# Designing a nanobody against YtrA

The target is the HTH-type transcriptional repressor YtrA from Actinomycetes: MDPEPGYRIDPGSATPPYEQLRAEIVRRAVDGELSVGARLPTVRALAEQAGVAVNTVARAYRELEGDGVIETRGRAGSFVAAQDDVPASLRAAAVAYAGLAGRLGVPAAEARRVVDEALAAGQPTGRPSGRPTGRPTGRPTG

The starting nanobody, numbered sequentially along its chain: DVQLQASGGGSVQAGGSLRLSCVASQNIFSFFFMGWYRQVPGSQRERVALIFRRYIGYAGSVEGRFTISRDNAKNSIYLQMNNLKPEDSAVYYCRASSRSDYWGQGTQVTVSS

Computed backbone of the complex, before any changes:
């Protein structure tokens, strides 16, 4: 477990302590001091470190979770939300697709085209995908 | 590979308003911290405003005067800057931050006294 960073509360600030904690957690996440998916201190540990009531930290965490900045994983604790919110099942499907394309010897560009066609199938434009755009007036002259 | 295009800078008198726009090449706003930063020559970049999902935050020096907003349909964030002051003069940059970090080109804001 990494040493906890020093969280400081300015008691002279007009900003309530729970909001000061909220803003600092966001700042660290944006600045890379808290990595994507990083584990936050426990509510009790942070309260002790910052010199505030447990409920102050609990409120900050609850609001960050409500904002989508952190996620709680039960007994495992609270974590900075993964900014790559691609569902695990979608990521797993993409990996499986890439593996299939590799086994079949399909070049990556063609594999992408096949996915593009599948995604376009729900596009009610009246035109089938797969035709070049039809601006060959930009016809290359070498 | 995300490309960000910032625009809307210009010159105004103190007390005036400007609106900056930043268009992303992809819909990334659910997955990235989006924000506006500014830089005066010889100084470090300063975060001005940040938006991520339901979170919005501002630097104290601009709170109450600047408003960040988002239009997901246009893949855009905006910075409405009201009651501008000469100290707001800077190059403004938009940023998208997650595991990757993307910056737009700057747009100059100049506020005359």
């Amino acid at each position: 477990m990494d040493p906890e960073p020093g969280y400081r509360i300015d008691p002279g600030s007009a900003t309530p302590p729970y909001e000061q904690l909220r803003a600092e957690i966001v700042r660290r996440a944006v600045d890379g001091e808290l990595s994507v998916g990083a584990r936050l201190p426990t509510v009790r540990a942070l309260a002790e470190q910052a010199g505030v009531a447990v409920n102050t930290v609990a409120r900050a965490y609850r609001e960050l979770e409500g904002d989508g900045v952190i996620e709680t994983r039960g007994r495992a604790g609270s974590f900075v939300a993964a900014q790559d919110d691609v569902p695990a099942s979608l990521r797993a499907a993409a990996v499986a697709y890439a593996g299939l394309a590799g086994r079949l010897g399909v070049p990556a560009a063609e594999a992408r085209r096949v996915v593009d066609e599948a995604l376009a199938a729900g596009q009610p434009t009246g035109r089938p995908s797969g035709r070049p755009t039809g601006r060959p007036t930009g016809r290359p002259t070498g | 590979d995300v490309q960000l295009q910032a625009s809307g800078g210009g010159s105004v008198q103190a007390g005036g308003s400007l609106r900056l726009s930043c268009v992303a090449s992809q819909n990334i706003f659910s997955f990235f911290f989006m924000g506006w930063y500014r830089q005066v020559p010889g100084s470090q970049r300063e975060r001005v405003a940040l938006i991520f999902r339901r979170y919005i935050g501002y630097a104290g020096s601009v709170e109450g005067r600047f408003t960040i907003s988002r239009d997901n349909a246009k893949n855009s964030i905006y910075l409405q800057m009201n009651n501008l002051k000469p100290e707001d003069s800077a190059v403004y940059y938009c940023r998208a931050s997650s595991r990757s970090d993307y910056w737009g080109q700057g747009t100059q804001v100049t506020v005359s006294s």

All structures and binding outcomes here are computed predictions, not measurements.

## 1. R54K/Y55R

In the binder's CDR2, Arg54 hydrogen-bonds to the backbone of target residues Gly66 and Asp67, while Tyr55 rests against Val26, Asp67 and Val69. Within the binder, R54K/Y55R is predicted to decrease affinity sharply, so the starting design remains the reference, our best so far. No reliable pose emerges. A charge beside the valines may be costly, but either change could be responsible.

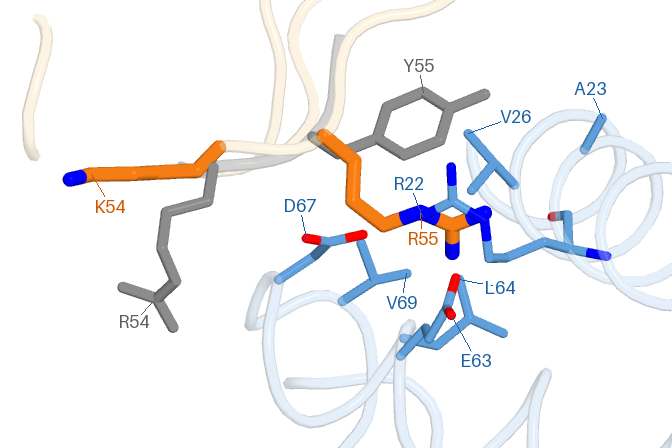
Y55R/R54K laid onto the earlier pose near Val26, Asp67 and Val69, with old side chains gray, new ones orange and target residues blue. In every panel, a dashed line is a polar contact in that particular model; the text counts only contacts that most of the models share.

## 2. L50Y/F52R

Also in CDR2, Leu50 contacts the target's Val30, and Phe52 meets Val69 and Gln83. Engineered into the reference, L50Y/F52R loosens predicted binding and is dropped. The binder's placement becomes uncertain. Larger, more polar side chains may suit these valines poorly.

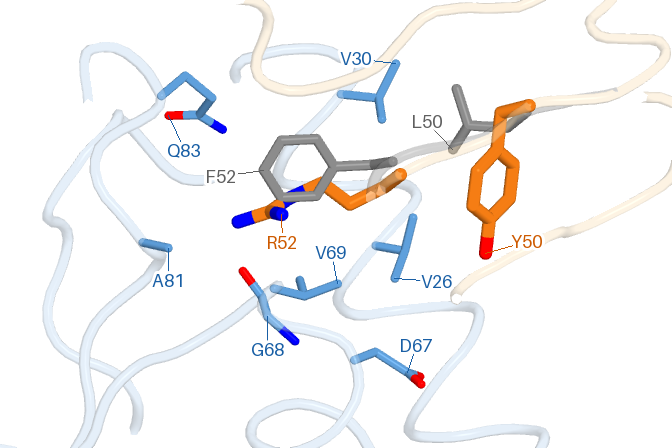
F52R/L50Y laid onto the earlier pose near the target's Val30, Val69 and Gln83.

## 3. R95Y

Arg95, in CDR3, only grazes the target's Val30 and Asp31. In the R95Y variant, the binder's modelled hold is much weaker, and the reference stays. No dependable pose is found. Such light contact hardly explains the loss, though a positive charge near Asp31 could matter.

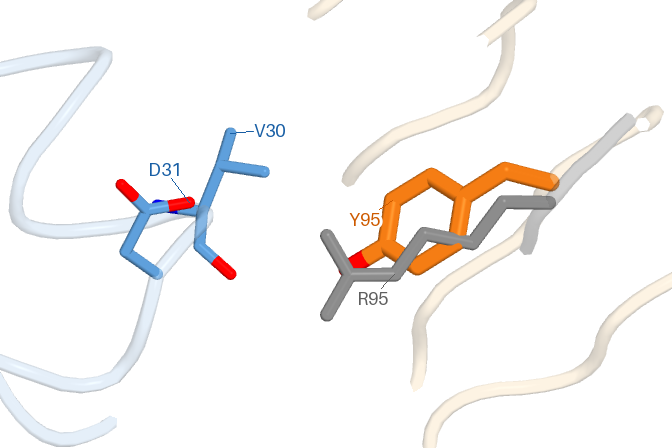
R95Y laid onto the earlier pose beside the target's Val30 and Asp31.

## 4. R95T

The same arginine, at the edge of Val30 and Asp31, now becomes a small threonine. The computed call on R95T: far worse, and not kept. The pose is again unresolved. Since both large and small neutral replacements fare badly, arginine's charge or long hydrogen-bonding reach probably counts.

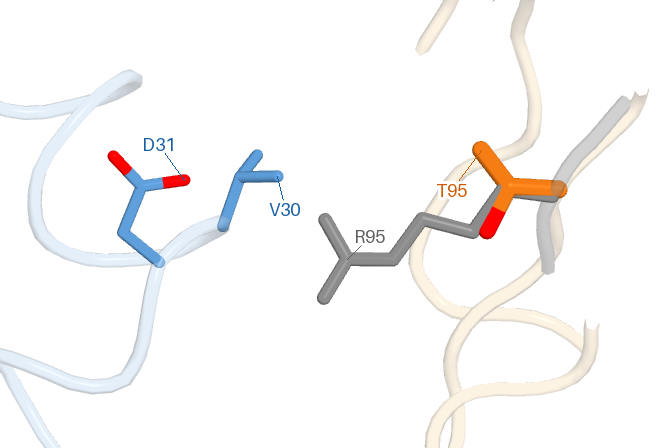
R95T laid onto the earlier pose beside the target's Val30 and Asp31.

## 5. Y55N/S98I

Tyr55 covers the target's Val26, Asp67 and Val69, and CDR3's Ser98 touches Gln83. Applied to the reference, Y55N/S98I strongly disfavors predicted binding and is discarded. The complex cannot be modelled with confidence. Asparagine lacks the ring's broad surface, but the isoleucine may share the blame.

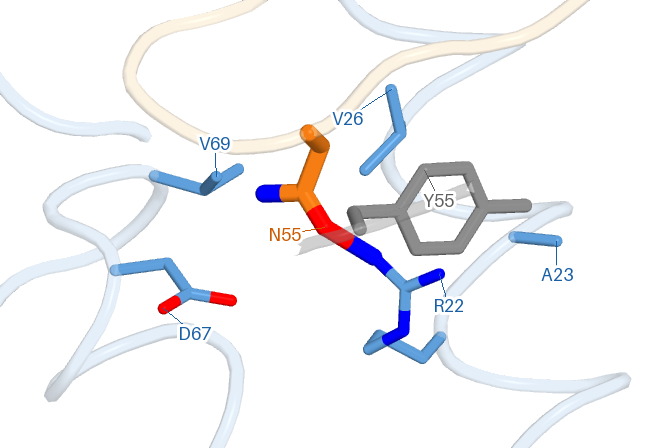
Y55N near the target's Val26, Asp67 and Val69.

## 6. F31L

Phe31, in CDR1, lies against the target's Asp84 and Asp85. As long as F31L is included, the binder is expected to track the reference closely, so phenylalanine stays. Leucine touches Gln83 instead, suggesting that this polar stretch has no particular need for a ring.

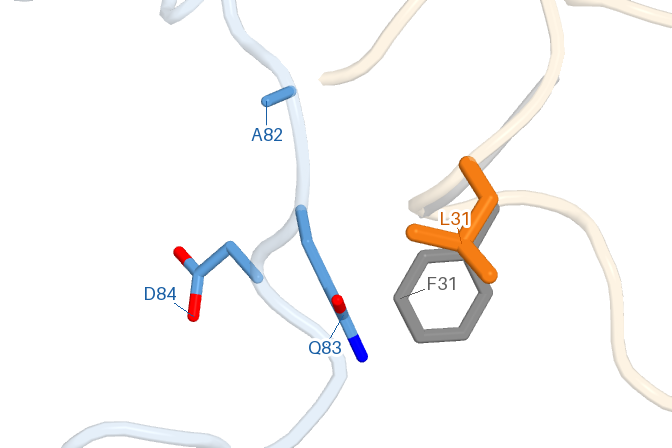
F31L near the target's Gln83 and Asp84, with the old binder laid onto the new pose.

## 7. F33W

CDR1's Phe33 sits on the target's Ala29 and Val30. Within the binder, F33W decreases predicted affinity and is set aside. No trustworthy pose results. Tryptophan's larger ring may not fit a spot shaped for phenylalanine.

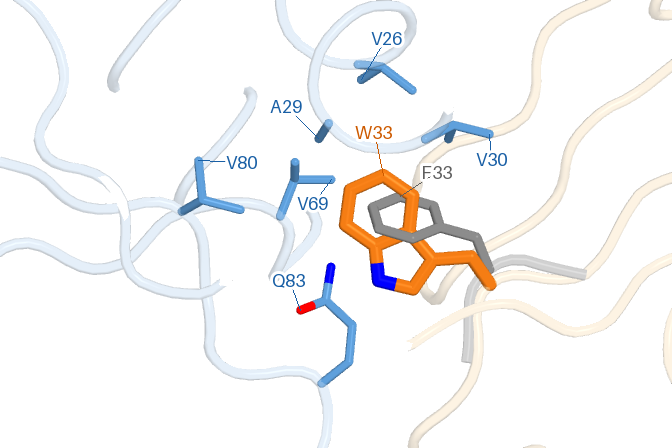
F33W laid onto the earlier pose near the target's Ala29 and Val30.

## 8. F33I/R54N

This design alters both Phe33, over the target's Ala29 and Val30, and Arg54, which bonds to the Gly66 and Asp67 backbone. Engineered into the reference, F33I/R54N is predicted to loosen binding greatly and is not retained. The docking is uncertain. Losing the flat ring, the long arginine or both could account for it.

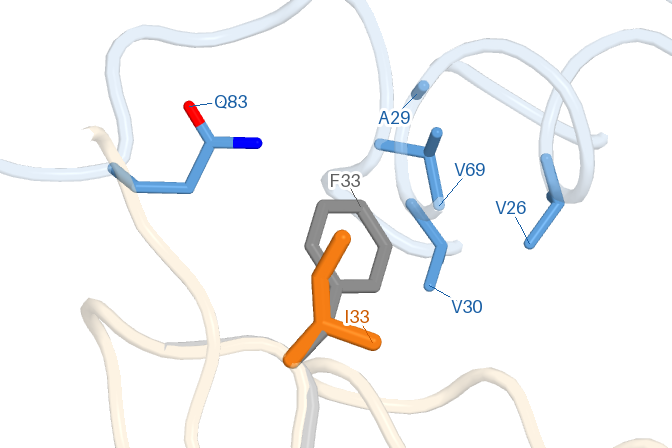
F33I laid onto the earlier pose near the target's Ala29 and Val30.

## 9. Y55I

Tyr55 now changes alone, at its seat on the target's Val26, Asp67 and Val69. In the Y55I variant, the predicted hold is weaker, leaving the reference in place. No clear pose forms. Hydrophobicity alone seems insufficient; alongside the arginine and asparagine variants, this suggests a need for tyrosine's ring or hydroxyl.

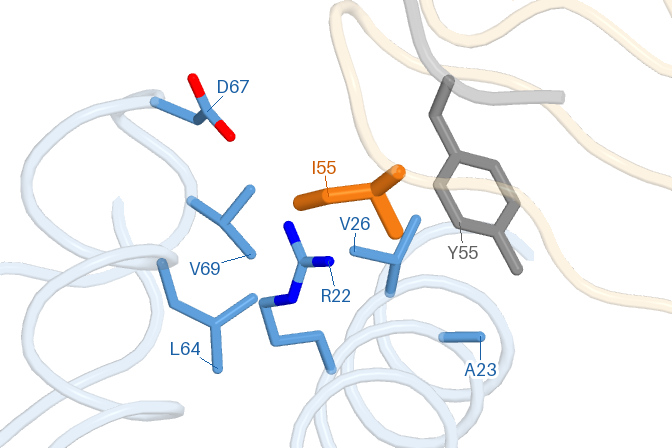
Y55I near the target's Val26, Asp67 and Val69.

## 10. F52P/R99K

Phe52 contacts the target's Val69 and Gln83, while CDR3's Arg99 leans on Val36. The computed call on F52P/R99K: far worse, so neither change is kept. The binding mode is unresolved. Proline could distort CDR2, although the lysine's part cannot be separated out.

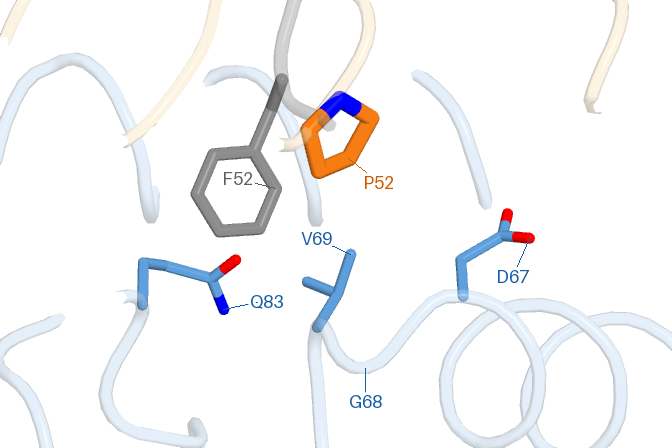
F52P near the target's Val69 and Gln83.

## 11. S97L

Ser97, in CDR3, just brushes the target's Val30. Applied to the reference, S97L is binding-neutral in the prediction and is not adopted. Leucine does settle against Val30, but an added hydrophobic contact need not bring a net gain.

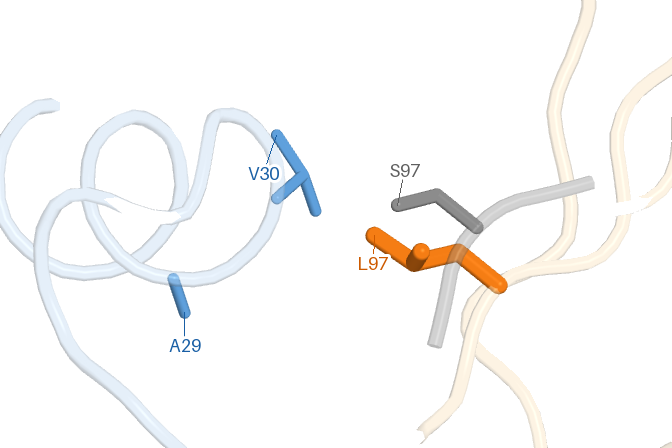
S97L beside the target's Ala29 and Val30.

## 12. R54E

Arg54, bonded to the backbone of the target's Gly66 and Asp67, has its charge reversed. As long as R54E is included, the binder is expected to underperform the reference badly, and arginine stays. No convincing pose appears. Asp67 and nearby backbone carbonyls probably repel glutamate. The earlier lysine variant, though paired with another change, leaves open whether positive charge alone is enough.

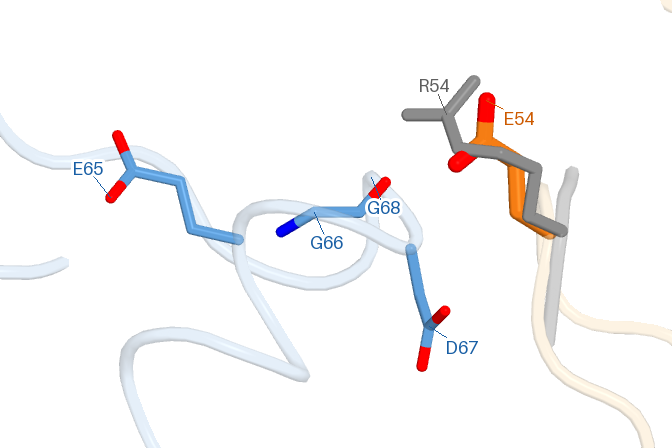
R54E laid onto the earlier pose near the target's Gly66 and Asp67.

## 13. F52M/R53G

Phe52 lies on the target's Val69 and Gln83, and its CDR2 neighbor Arg53 hydrogen-bonds to the Gly68 backbone. Within the binder, F52M/R53G greatly increases predicted affinity, and this design becomes the reference.

Met52 nestles against Ala29 and Val69, while Gly53 only skims Asp67. The pose shifts: the binder's Phe32 gains Ala29, Val36 and Val80, Phe31 leaves Asp84 and Asp85, and Phe33 leaves Ala29. A flexible hydrophobic chain beside a tiny glycine may let the loop reseat, though neither change is tested alone.

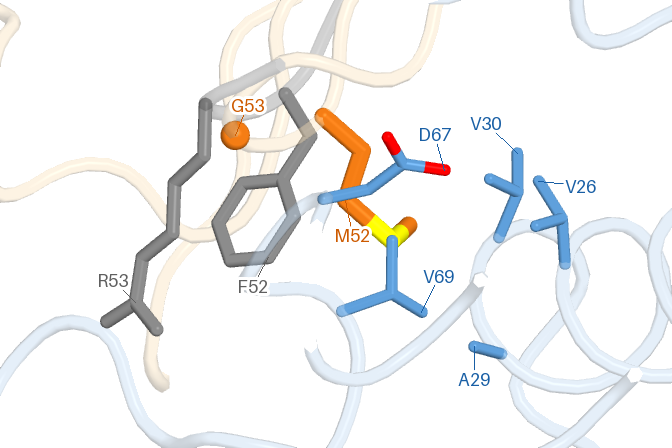
F52M/R53G near the target's Ala29, Asp67 and Val69, with the old binder laid onto the new pose.

## 14. G57F/S97H

In the new reference, neither CDR2's Gly57 nor CDR3's Ser97 touches the target consistently. Engineered into it, G57F/S97H loosens predicted binding severely and is dropped.

Phe57 finds no lasting partner, and His97 merely grazes Val36. The binder moves, bringing Met52 onto Val30 but taking Leu50 off Val26 and breaking Arg54's backbone bond to Asp67. The new rings seem to disturb useful contacts while adding little.

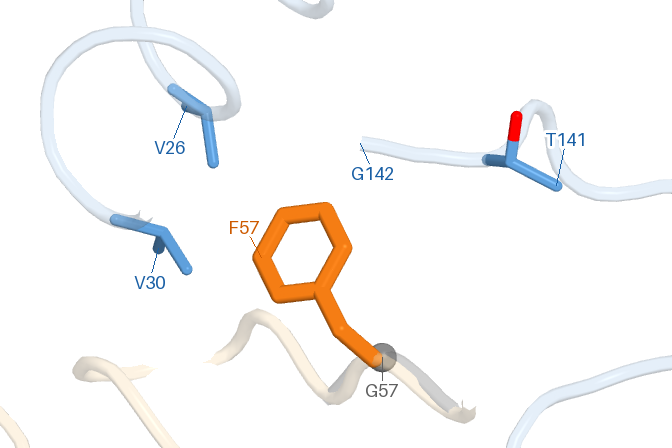
G57F near the target's Val26 and Val30, with the old binder laid onto the new pose.

## 15. F32N/G57M

CDR1's Phe32 touches the target's Ala29, Val36, Val80 and Gln83, while Gly57 has no steady partner. In the F32N/G57M variant, the modelled hold is stronger, and both changes enter the reference.

Asn32 keeps Val36 and hydrogen-bonds to the Ala81 backbone. Met57 reaches Ala23 and Val26, perhaps bending where phenylalanine could not. As the pose adjusts, Tyr55 bonds to Glu19 and Arg99 meets Val36, while the binder's Arg47 leaves Val30 and Leu50 leaves Val26. Either change could drive the gain.

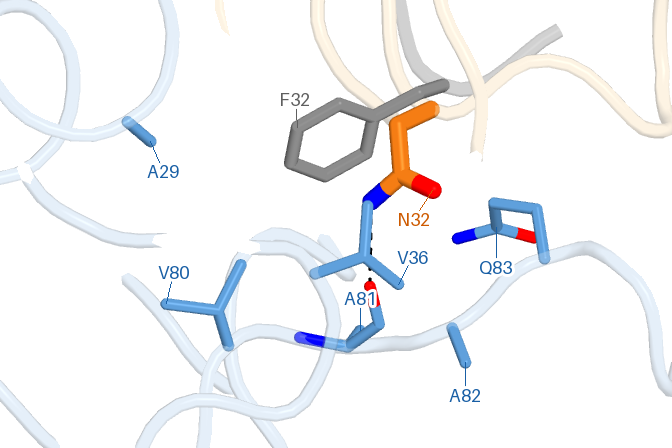
F32N near the target's Val36, Val80 and Ala81.

## 16. L50I

Leu50 rests on the target's Val30. The computed call on L50I: better, and it is carried forward. Ile50 keeps that contact, while a shift brings Met57 onto Arg27 and takes the binder's Phe29 off Pro87. Isoleucine branches closer to the backbone, which may improve the fit, though the contacts alone do not settle why.

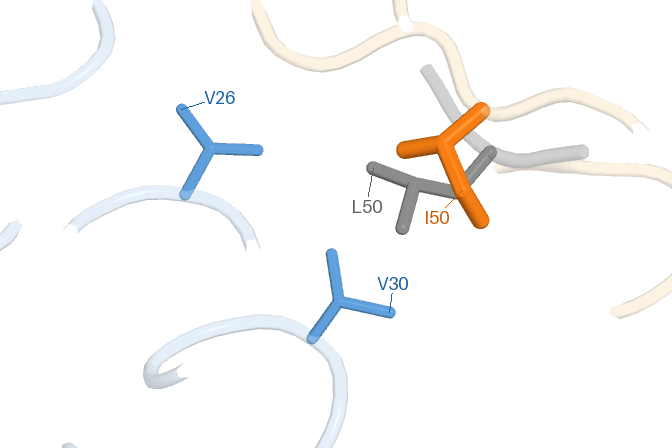
L50I beside the target's Val26 and Val30.

## What YtrA wants from a binder

The best design combines F32N, L50I, M52 from F52M, R53G and G57M, with a confident modelled interface and far better predicted binding than the start: DVQLQASGGGSVQAGGSLRLSCVASQNIFSFNFMGWYRQVPGSQRERVAIIMGRYIMYAGSVEGRFTISRDNAKNSIYLQMNNLKPEDSAVYYCRASSRSDYWGQGTQVTVSS

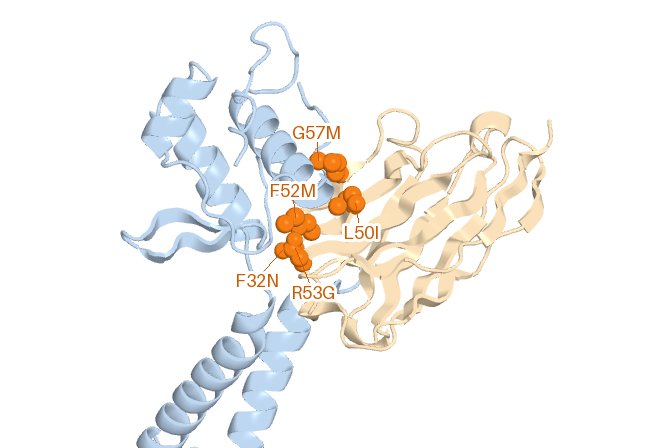
The final complex, with the target pale blue, the binder pale orange and side chains that differ from the start as orange spheres.

The predictions favor hydrophobic cover for the target's helical face at Ala23, Val26, Ala29 and Val30, and for nearby Val69. The binder supplies it with Phe33, a branched Ile50 and flexible methionines at 52 and 57, with glycine at 53. Tyr55 adds a ring against Arg22, Val26 and Pro136 and a hydrogen bond to Glu19.

Polar contacts complete the modelled interface. The binder's Asn32, Arg54 and Arg95 bond to the backbone of Ala81, Asp67 and Val30, respectively. Salt bridges join its Arg47 to Asp31, Arg99 to Asp84 and Glu63 to Arg139, though none is tested alone.

The predictions argue against replacing Arg95 or Tyr55, putting an acid at 54 or enlarging Phe33. Evidence against tyrosine at 50, arginine or proline at 52, and rings at 57 and 97 comes only from paired changes. Leucine at 31 or 97 makes little predicted difference in the starting pose.